Q: How does a small protein grip an exposed β-strand, where backbone groups want hydrogen bonds and charged side chains lie among aromatic ones? That is the problem at this site on a bacterial protein-L-isoaspartate O-methyltransferase.

The target sequence is: MENKAFFGILGVPMENYQGLVEKLIDEGYLKTPDIIRAFQHVGRAGFLPDEKKEDAAVNAPLPIGYGQTISQPLTVAFMIELLQPKKGDHIFDVGYGSGWQTALLSTLVGPGGRIVAIERVRPVADFGRHNVEVFGCTNVTFVVGDGTRGYKKNAPYDKIIVAAGAEQIPKALLEQLTVPGRLVIPVGRHEHDMVKIDRKGKKDFSEERFPGFQFVPLIPSEWGSE

The starting minibinder, 84 residues long, is: MRPNSVTHFAELEALNGSIADIEAQAELAPDGREILLEFRVAVNGRRYRQRRRVPGDLDDVREQFRAEVARAKALAEEIARATQ

Folding the sequences together gives this model.
Amino acid sequence: MENKAFFGILGVPMENYQGLVEKLIDEGYLKTPDIIRAFQHVGRAGFLPDEKKEDAAVNAPLPIGYGQTISQPLTVAFMIELLQPKKGDHIFDVGYGSGWQTALLSTLVGPGGRIVAIERVRPVADFGRHNVEVFGCTNVTFVVGDGTRGYKKNAPYDKIIVAAGAEQIPKALLEQLTVPGRLVIPVGRHEHDMVKIDRKGKKDFSEERFPGFQFVPLIPSEWGSE
Amino acid sequence: MRPNSVTHFAELEALNGSIADIEAQAELAPDGREILLEFRVAVNGRRYRQRRRVPGDLDDVREQFRAEVARAKALAEEIARATQ
């Protein structure tokens, strides 16, 4: 079981992105056929800065600037499998960052669905938007702003996904779901539970929590704002 | 991966306009062998709470939990109608 990296002195395993997807399937993190196909179609390299593209198959978060990261592939797979995007869905994507998850969602909902993607940090928003547009997604509306109050202009949403940690679930996101509707959001301060919330009626919700995650904050504390 | 807790929360409005709040939680105990069940109902200034432990994991109690949630909703509506 010996690995030779292209730059051998670092000892980094050489692994292609399709190999990563196969590993996620084998380990049970990708299960739904349409979601598997989306991961196979939407490569990660196109959503990384040029200097990080060689790391596209690394199963870890990678920096994309301004204190932000492209999420770990395993985490993105877990979140999308919890969310279960369907063709025709209207999805609110909060903290879209690099745009990789946005492109996956865009592919999954198809031309009859649509994504509203919001990012607070302007340079990151510009980077992610460019990546998604270069990939060729045509069903995404990009917004620069704070997603903690939702985005009422395009509400309600069938599904909402949040790619940054929140200390508590923003009430506005629950209110902006359709019935039925689903929110997937990491909740906590330093360590996060991944939370799936199903809206079953106007004021009727079911929640499941999955421990063991870490995210950058959805709204930075006073020390993280720019 | 499997969840370590399930929570159901609802606000119900009875036909008479009374508001009932329901919260039910099933949480895996730290030892991984028991579920802590907790049910709360609040309506017309009255509060009801029930807690118990049940052996097993969340899958073992899922049907029971759903039935208890349904019973809690029915009870809350009944109390709201009986007290104005």
């Amino acid at each position: 079981m010996e690995n030779k990296a292209f730059f051998g002195i670092l000892g980094v395993p050489m692994e292609n992105y399709q190999g990563l997807v196969e590993k996620l399937i084998d380990e049970g993190y990708l299960k739904t056929p349409d979601i598997i196909r989306a991961f196979q179609h939407v490569g990660r390299a196109g959503f990384l800065p040029d200097e990080k593209k060689e790391d596209a198959a690394v199963n870890a978060p990678l920096p994309i600037g301004y204190g932000q990261t492209i999420s770990q592939p395993l985490t993105v797979a877990f979140m999308i499998e919890l969310l279960q995007p369907k063709k025709g869905d209207h999805i609110f994507d909060v903290g879209y960052g690099s745009g990789w998850q946005t492109a996956l969602l865009s592919t999954l909902v198809g031309p009859g669905g649509r994504i509203v993607a919001i990012e607070r940090v302007r340079p990151v928003a510009d980077f992610g938007r460019h990546n998604v547009e270069v990939f060729g997604c045509t069903n995404v509306t990009f917004v620069v702003g704070d997603g903690t109050r939702g985005y009422k202009k395009n509400a309600p949403y069938d599904k909402i996904i949040v790619a940054a940690g929140a200390e508590q679930i923003p009430k506005a996101l629950l209110e902006q779901l359709t019935v039925p509707g689903r929110l997937v959001i990491p909740v906590g301060r330093h360590e996060h539970d991944m939370v799936k919330i199903d809206r079953k009626g106007k004021k009727d919700f079911s929640e499941e929590r999955f421990p063991g995650f870490q995210f950058v904050p959805l709204i930075p504390s006073e020390w993280g704002s720019e | 991966m499997r969840p370590n807790s399930v929570t159901h929360f609802a606000e119900l409005e009875a036909l008479n306009g009374s508001i009932a709040d329901i919260e039910a939680q099933a949480e895996l105990a730290p030892d991984g062998r028991e579920i802590l069940l907790e049910f709360r109902v609040a309506v017309n200034g009255r509060r009801y709470r029930q807690r118990r432990r049940v052996p097993g994991d969340l899958d073992d109690v899922r049907e029971q939990f759903r039935a208890e949630v349904a019973r809690a909703k029915a009870l809350a509506e009944e109390i709201a109608r009986a007290t104005q």

A: The binder's first strand pairs with that target strand, while its N-terminal loop and a helix add side-chain contacts. All structures and binding effects here are a prediction model's estimates, presumably reasonable but not measured.

Q: The first round swaps binder Ala10, a first-strand residue resting against target Asp204. Is binding preserved, improved or reduced following Ala10Gly?

A: Improved, in the prediction, so this becomes the running best. Gly10 only grazes target Lys203 and Asp204, while binder Met1 gains contact with target Glu81 and Leu82. Losing the methyl group may let the strand settle differently.

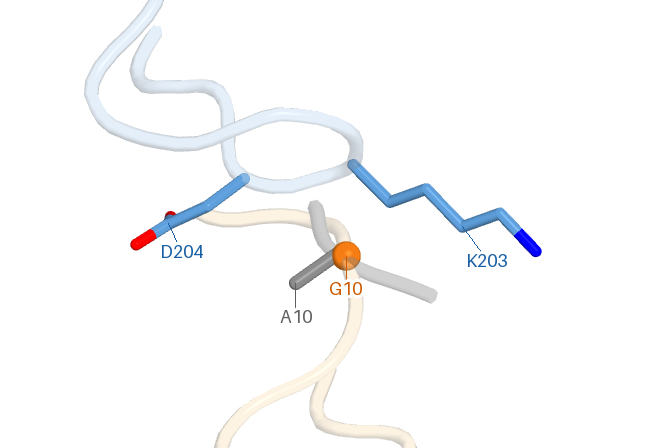
Ala10Gly beside target Lys203 and Asp204, with the old side chain in gray, the new residue in orange and target residues in blue. These views use one predicted model apiece and draw its polar contacts as dashes; the text counts only contacts that most of the models share.

Q: Binder Met1 lies against target Phe78, Glu81, Leu82 and Phe210. In the binder's strand, Val6 meets target Glu208, and Phe9 pairs with and leans on target Phe205. Is Met1Arg/Val6Ser/Phe9Met harmful or helpful to the complex?

A: Very harmful, by prediction, and the running best stays. The binder has no reliable placement, so new contacts cannot be read. Giving up two nonpolar side chains and an aromatic ring plausibly costs burial, but no single swap can be blamed.

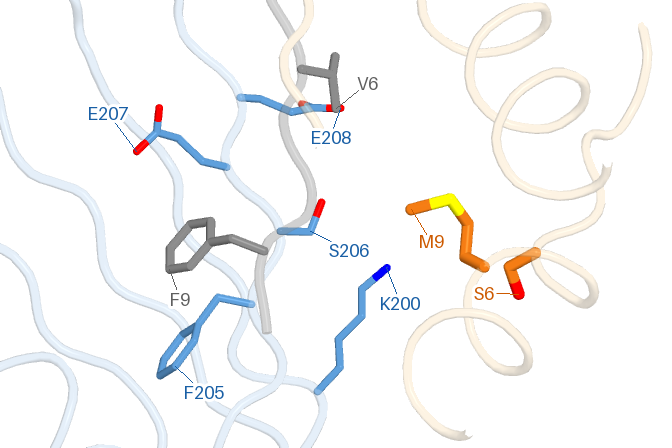
Phe9Met and Val6Ser laid onto the earlier design's pose, near target Phe205, Glu207 and Glu208.

Q: Is binding impaired by Phe9Trp/Glu34Thr/Arg62Lys? Binder Phe9 contacts target Phe205, third-strand Glu34 has no steady partner on the target, and helix residue Arg62 forms a salt bridge with target Glu208.

A: Not at all; predicted binding is enhanced, and all three swaps carry forward. Trp9 keeps the backbone hydrogen bond and packing with target Phe205, Lys62 keeps the bridge, and Thr34 stays out of contact. The larger ring may cover more surface, though its contribution is not isolated.

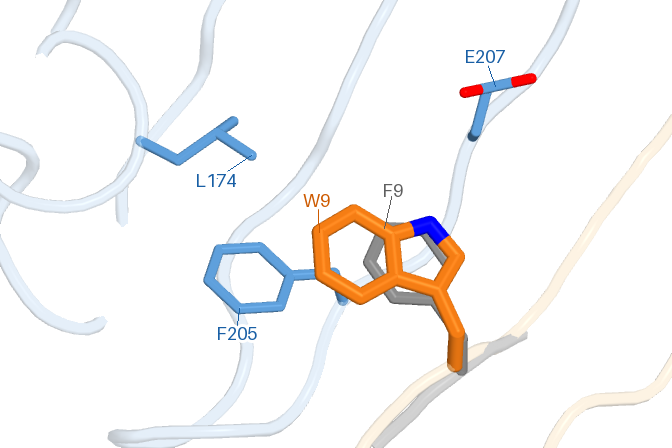
Phe9Trp with target Leu174, Phe205 and Glu207.

Q: Binder Pro3, in the N-terminal loop, nestles against target Glu208 and Phe210, and Trp9 against target Phe205. Does Pro3Lys/Trp9Leu improve binding, or is it a liability?

A: It's a severe predicted liability, and both swaps are dropped. No trustworthy bound arrangement emerges. Losing proline's rigidity, tryptophan's broad face, or both could be responsible.

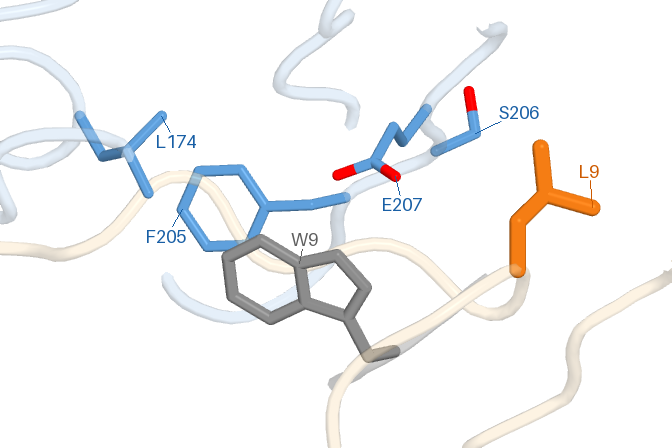
Trp9Leu laid onto the earlier design's pose, with target Leu174, Phe205, Ser206 and Glu207.

Q: Would you expect Pro3Val alone, at that same contact with target Glu208 and Phe210, to loosen the binder's hold?

A: Yes, the modelled hold loosens greatly, so Pro3 stays. The variant cannot be placed with confidence. Valine is nonpolar and similar in size, which suggests that proline's ring matters, perhaps by restricting the backbone just ahead of the pairing strand.

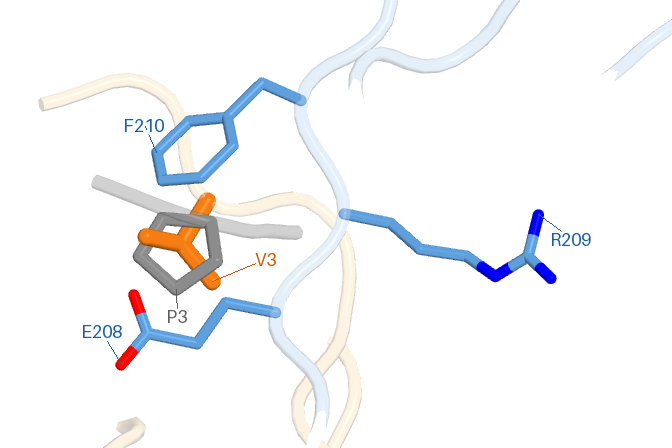
Pro3Val near target Glu208, Arg209 and Phe210.

Q: Binder His8 hydrogen-bonds to target Asp204 and the backbone of target Phe205, while Gly10 skims target Lys203 and Asp204. Would you call the His8Tyr/Gly10Glu variant a stronger or weaker binder?

A: Much weaker, as computed, and it is set aside. Its position on the target is uncertain. Tyrosine may fail to reproduce histidine's hydrogen bonds, and glutamate would bring negative charge toward target Asp204.

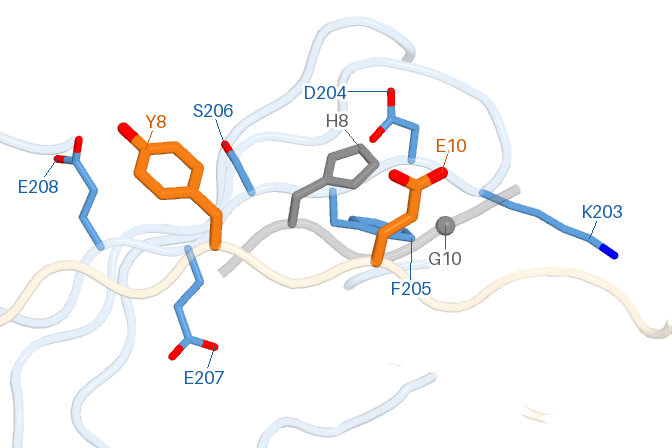
His8Tyr/Gly10Glu along the target stretch from Lys203 to Glu208.

Q: Binder Leu15 sits in a loop with no lasting target contact, and Lys62 bridges to target Glu208. Is binding preserved, improved or reduced following Leu15Glu/Lys62Arg?

A: Improved, according to the model, giving a new running best. Glu15 finds no steady partner, and the restored Arg62 still bridges to target Glu208. Arginine may offer better geometry, or glutamate may suit the loop, but the contacts don't explain the gain.

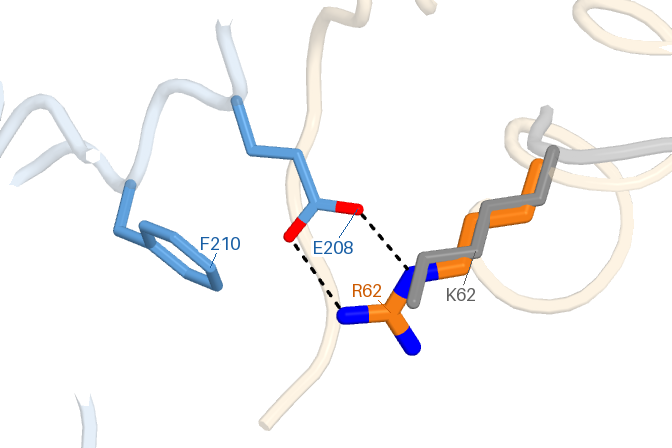
Lys62Arg with target Glu208 and Phe210.

Q: Binder Asn4 pairs its backbone with target Arg209 and touches target Pro211. Val6 meets target Glu208, and helix residue Arg71 has no regular target contact. Is Asn4Tyr/Val6Ile/Arg71Gln harmful or helpful?

A: The prediction is very harmful, so none is kept. Tyr4 loses the backbone pairing, instead hydrogen-bonding to target Glu208 and lying against it and Phe210. Ile6 keeps valine's contact, and Gln71 makes none. Binder Arg2 gains a salt bridge with target Asp193, but Met1 leaves target Phe78, Glu81 and Leu82. The N-terminus seems to rearrange, at a cost the new contacts don't repay.

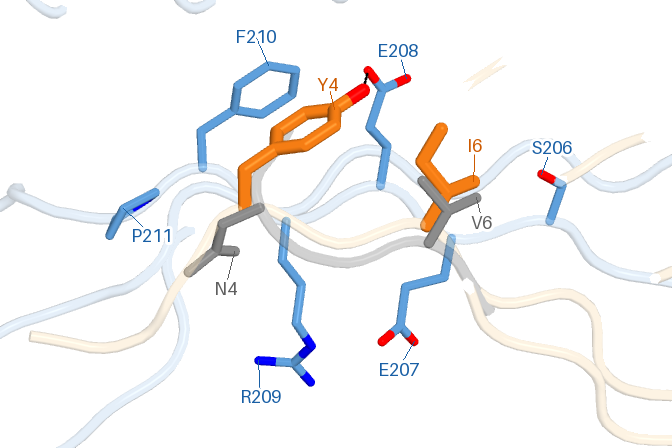
Asn4Tyr and Val6Ile along the target stretch from Ser206 to Pro211.

Q: Binder Ala67, in the helix, has no stable contact with the target. Is binding impaired by Ala67Gln?

A: No, predicted binding is preserved, and the running best stays as it is. Gln67 doesn't engage the target either, which probably explains the indifference.

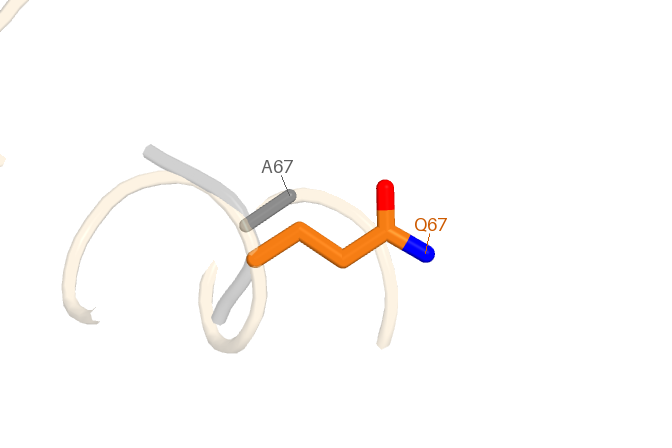
Ala67Gln, with no target residue close enough to be drawn.

Q: This round takes Gly10Glu by itself, where the binder's glycine lightly brushes target Lys203 and Asp204. Does it improve binding, or is it a liability?

A: It's a liability in the model, and it is not kept. Glu10 presses against target Asp204, bringing two negative charges together, and binder His8 shifts its hydrogen bond from target Asp204 to Ser206. Repulsion is a likely cause. The loss is milder than with His8Tyr included, hinting that the histidine matters too, although the background has since changed.

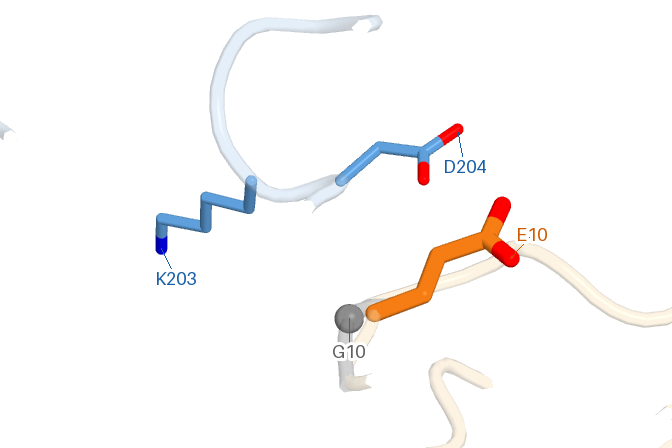
Gly10Glu beside target Lys203 and Asp204.

Q: Binder Pro3 rests on target Glu208 and Phe210, and Arg62 pairs its charge with that same glutamate. Would you expect Pro3Leu/Arg62Tyr to loosen the hold?

A: Yes, it is expected to loosen, so both are discarded. Leu3 keeps proline's partners, while Tyr62 replaces the salt bridge with a hydrogen bond and packing. Binder Met1 loses target Glu81, Leu82 and Phe210 and gains target Phe213. Either a shifted loop or the missing charge pair could account for the decline.

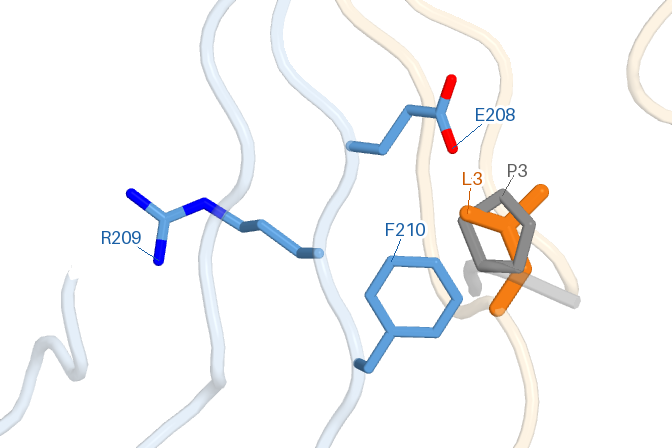
Pro3Leu near target Glu208, Arg209 and Phe210.

Q: Binder Arg2, in the N-terminal loop, makes only glancing contact with target Phe210. With Arg2Leu, would you call the binder stronger or weaker?

A: Neither; its computed binding is comparable, and Arg2 stays. Leu2 is just as marginal against target Phe210, and binder Met1 loses target Leu82. A nonpolar side chain presumably gains little where so little of it meets the target.

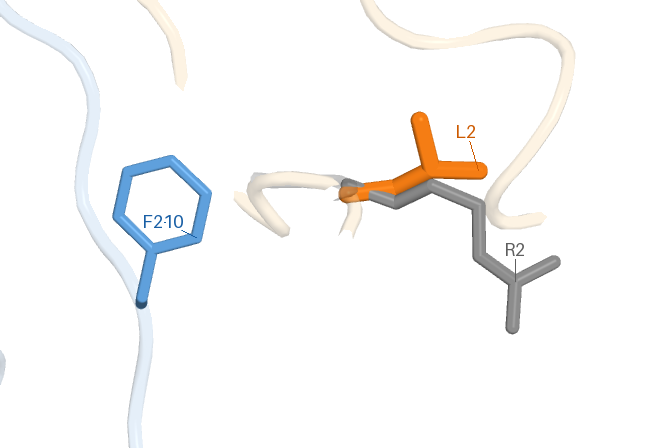
Arg2Leu beside target Phe210.

Q: Binder Gly10 still just reaches target Lys203 and Asp204, and helix residue Phe65 has no persistent target contact. Is binding preserved, improved or reduced following Gly10Ala/Phe65Asn?

A: Improved, as modelled, and both join the running best. Ala10 rests against target Asp204 again, and Asn65 stays off the interface. Binder His8 loses its bond to the backbone of target Phe205, and Arg62 comes near the like charge of target Lys196, so the contacts offer no clear explanation. Since glycine fared better earlier, Asn65 may act indirectly, but it is not tested alone.

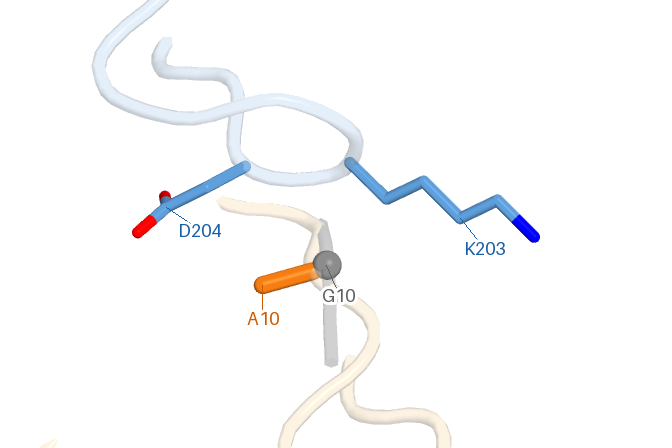
Gly10Ala beside target Lys203 and Asp204.

Q: Binder Val6 touches target Glu208. Farther along the strand, Glu11 holds target Lys203 through a backbone hydrogen bond, packing and a salt bridge. Is Val6Met/Glu11Phe harmful or helpful to the complex?

A: Harmful, by prediction, and neither carries forward. Met6 still touches target Glu208, and Phe11 retains the backbone bond and packing but cannot form the salt bridge. That lost attraction is a plausible cause, though methionine's greater flexibility may contribute.

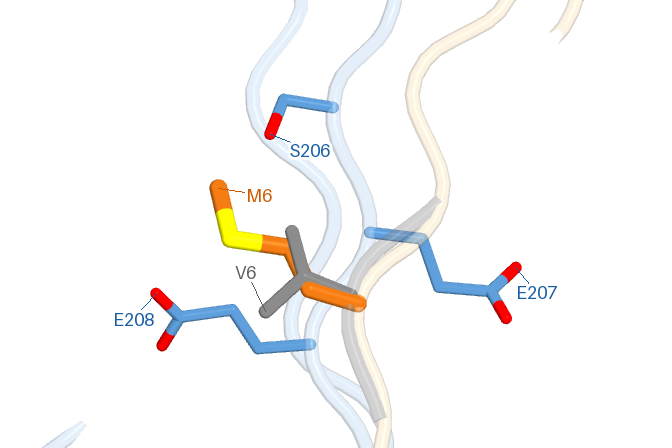
Val6Met with target Ser206, Glu207 and Glu208.

Q: Binder Ala80 and Thr83 lie near the helix's end, with no steady target contacts. Is binding impaired by Ala80Val/Thr83Asn?

A: No, it's preserved in the prediction, leaving the running best unchanged. Neither new residue engages the target, so this end probably has little influence.

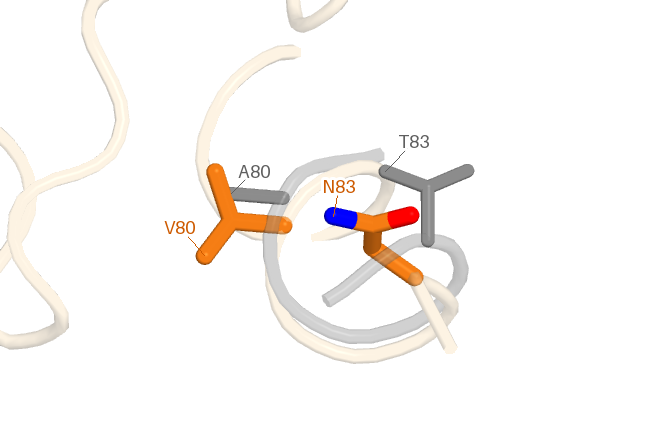
Ala80Val/Thr83Asn, with no target residue near enough to be drawn.

Q: Binder Asn4 shares a backbone hydrogen bond with target Arg209 and sits against target Pro211. Does Asn4Val improve binding, or is it a liability?

A: Neither; it's predicted to be neutral, and Asn4 stays. Val4 keeps both contacts. The position apparently needs backbone pairing, which the tyrosine-containing variant loses, more than it needs asparagine's amide.

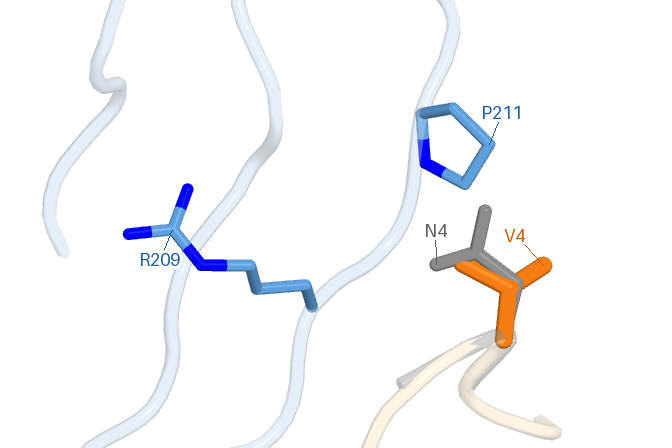
Asn4Val with target Arg209 and Pro211.

Q: Which design comes out best overall?

A: The one from the Gly10Ala/Phe65Asn round, with a confidently modelled interface and far better predicted binding than the start. It carries Phe9Trp/Leu15Glu/Glu34Thr/Phe65Asn, since binder positions 10 and 62 have returned to their original residues.

Its sequence is: MRPNSVTHWAELEAENGSIADIEAQAELAPDGRTILLEFRVAVNGRRYRQRRRVPGDLDDVREQNRAEVARAKALAEEIARATQ

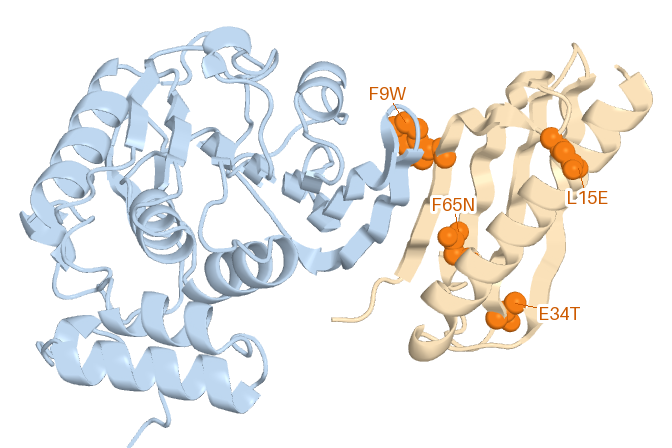
The whole final complex, with the target in pale blue, the binder in pale orange and side chains that differ from the start as orange spheres.

Q: What does this target want from a binder?

A: The predictions favor a strand whose positions 4, 5, 7, 9 and 11 pair with the backbone of target Arg209, Glu207, Phe205 and Lys203. Ahead of it, they favor a rigid Pro3 against target Phe210 and a nonpolar Met1 reaching target Phe78 and Leu82.

They also favor an aromatic residue, preferably tryptophan, at binder position 9 against target Phe205, a compact Val6, and His8 hydrogen-bonding to target Asp204. The favored charge pairs are binder Glu11 with target Lys203 and a positive residue at binder position 62 with target Glu208. Most of these preferences rest on combined swaps, so they are less certain than the one for proline.

Binder position 10 does best small and uncharged. The predictions argue against putting an acid there beside target Asp204, replacing Pro3, giving up the salt bridges, or adding bulk that pulls position 4 out of its backbone pairing.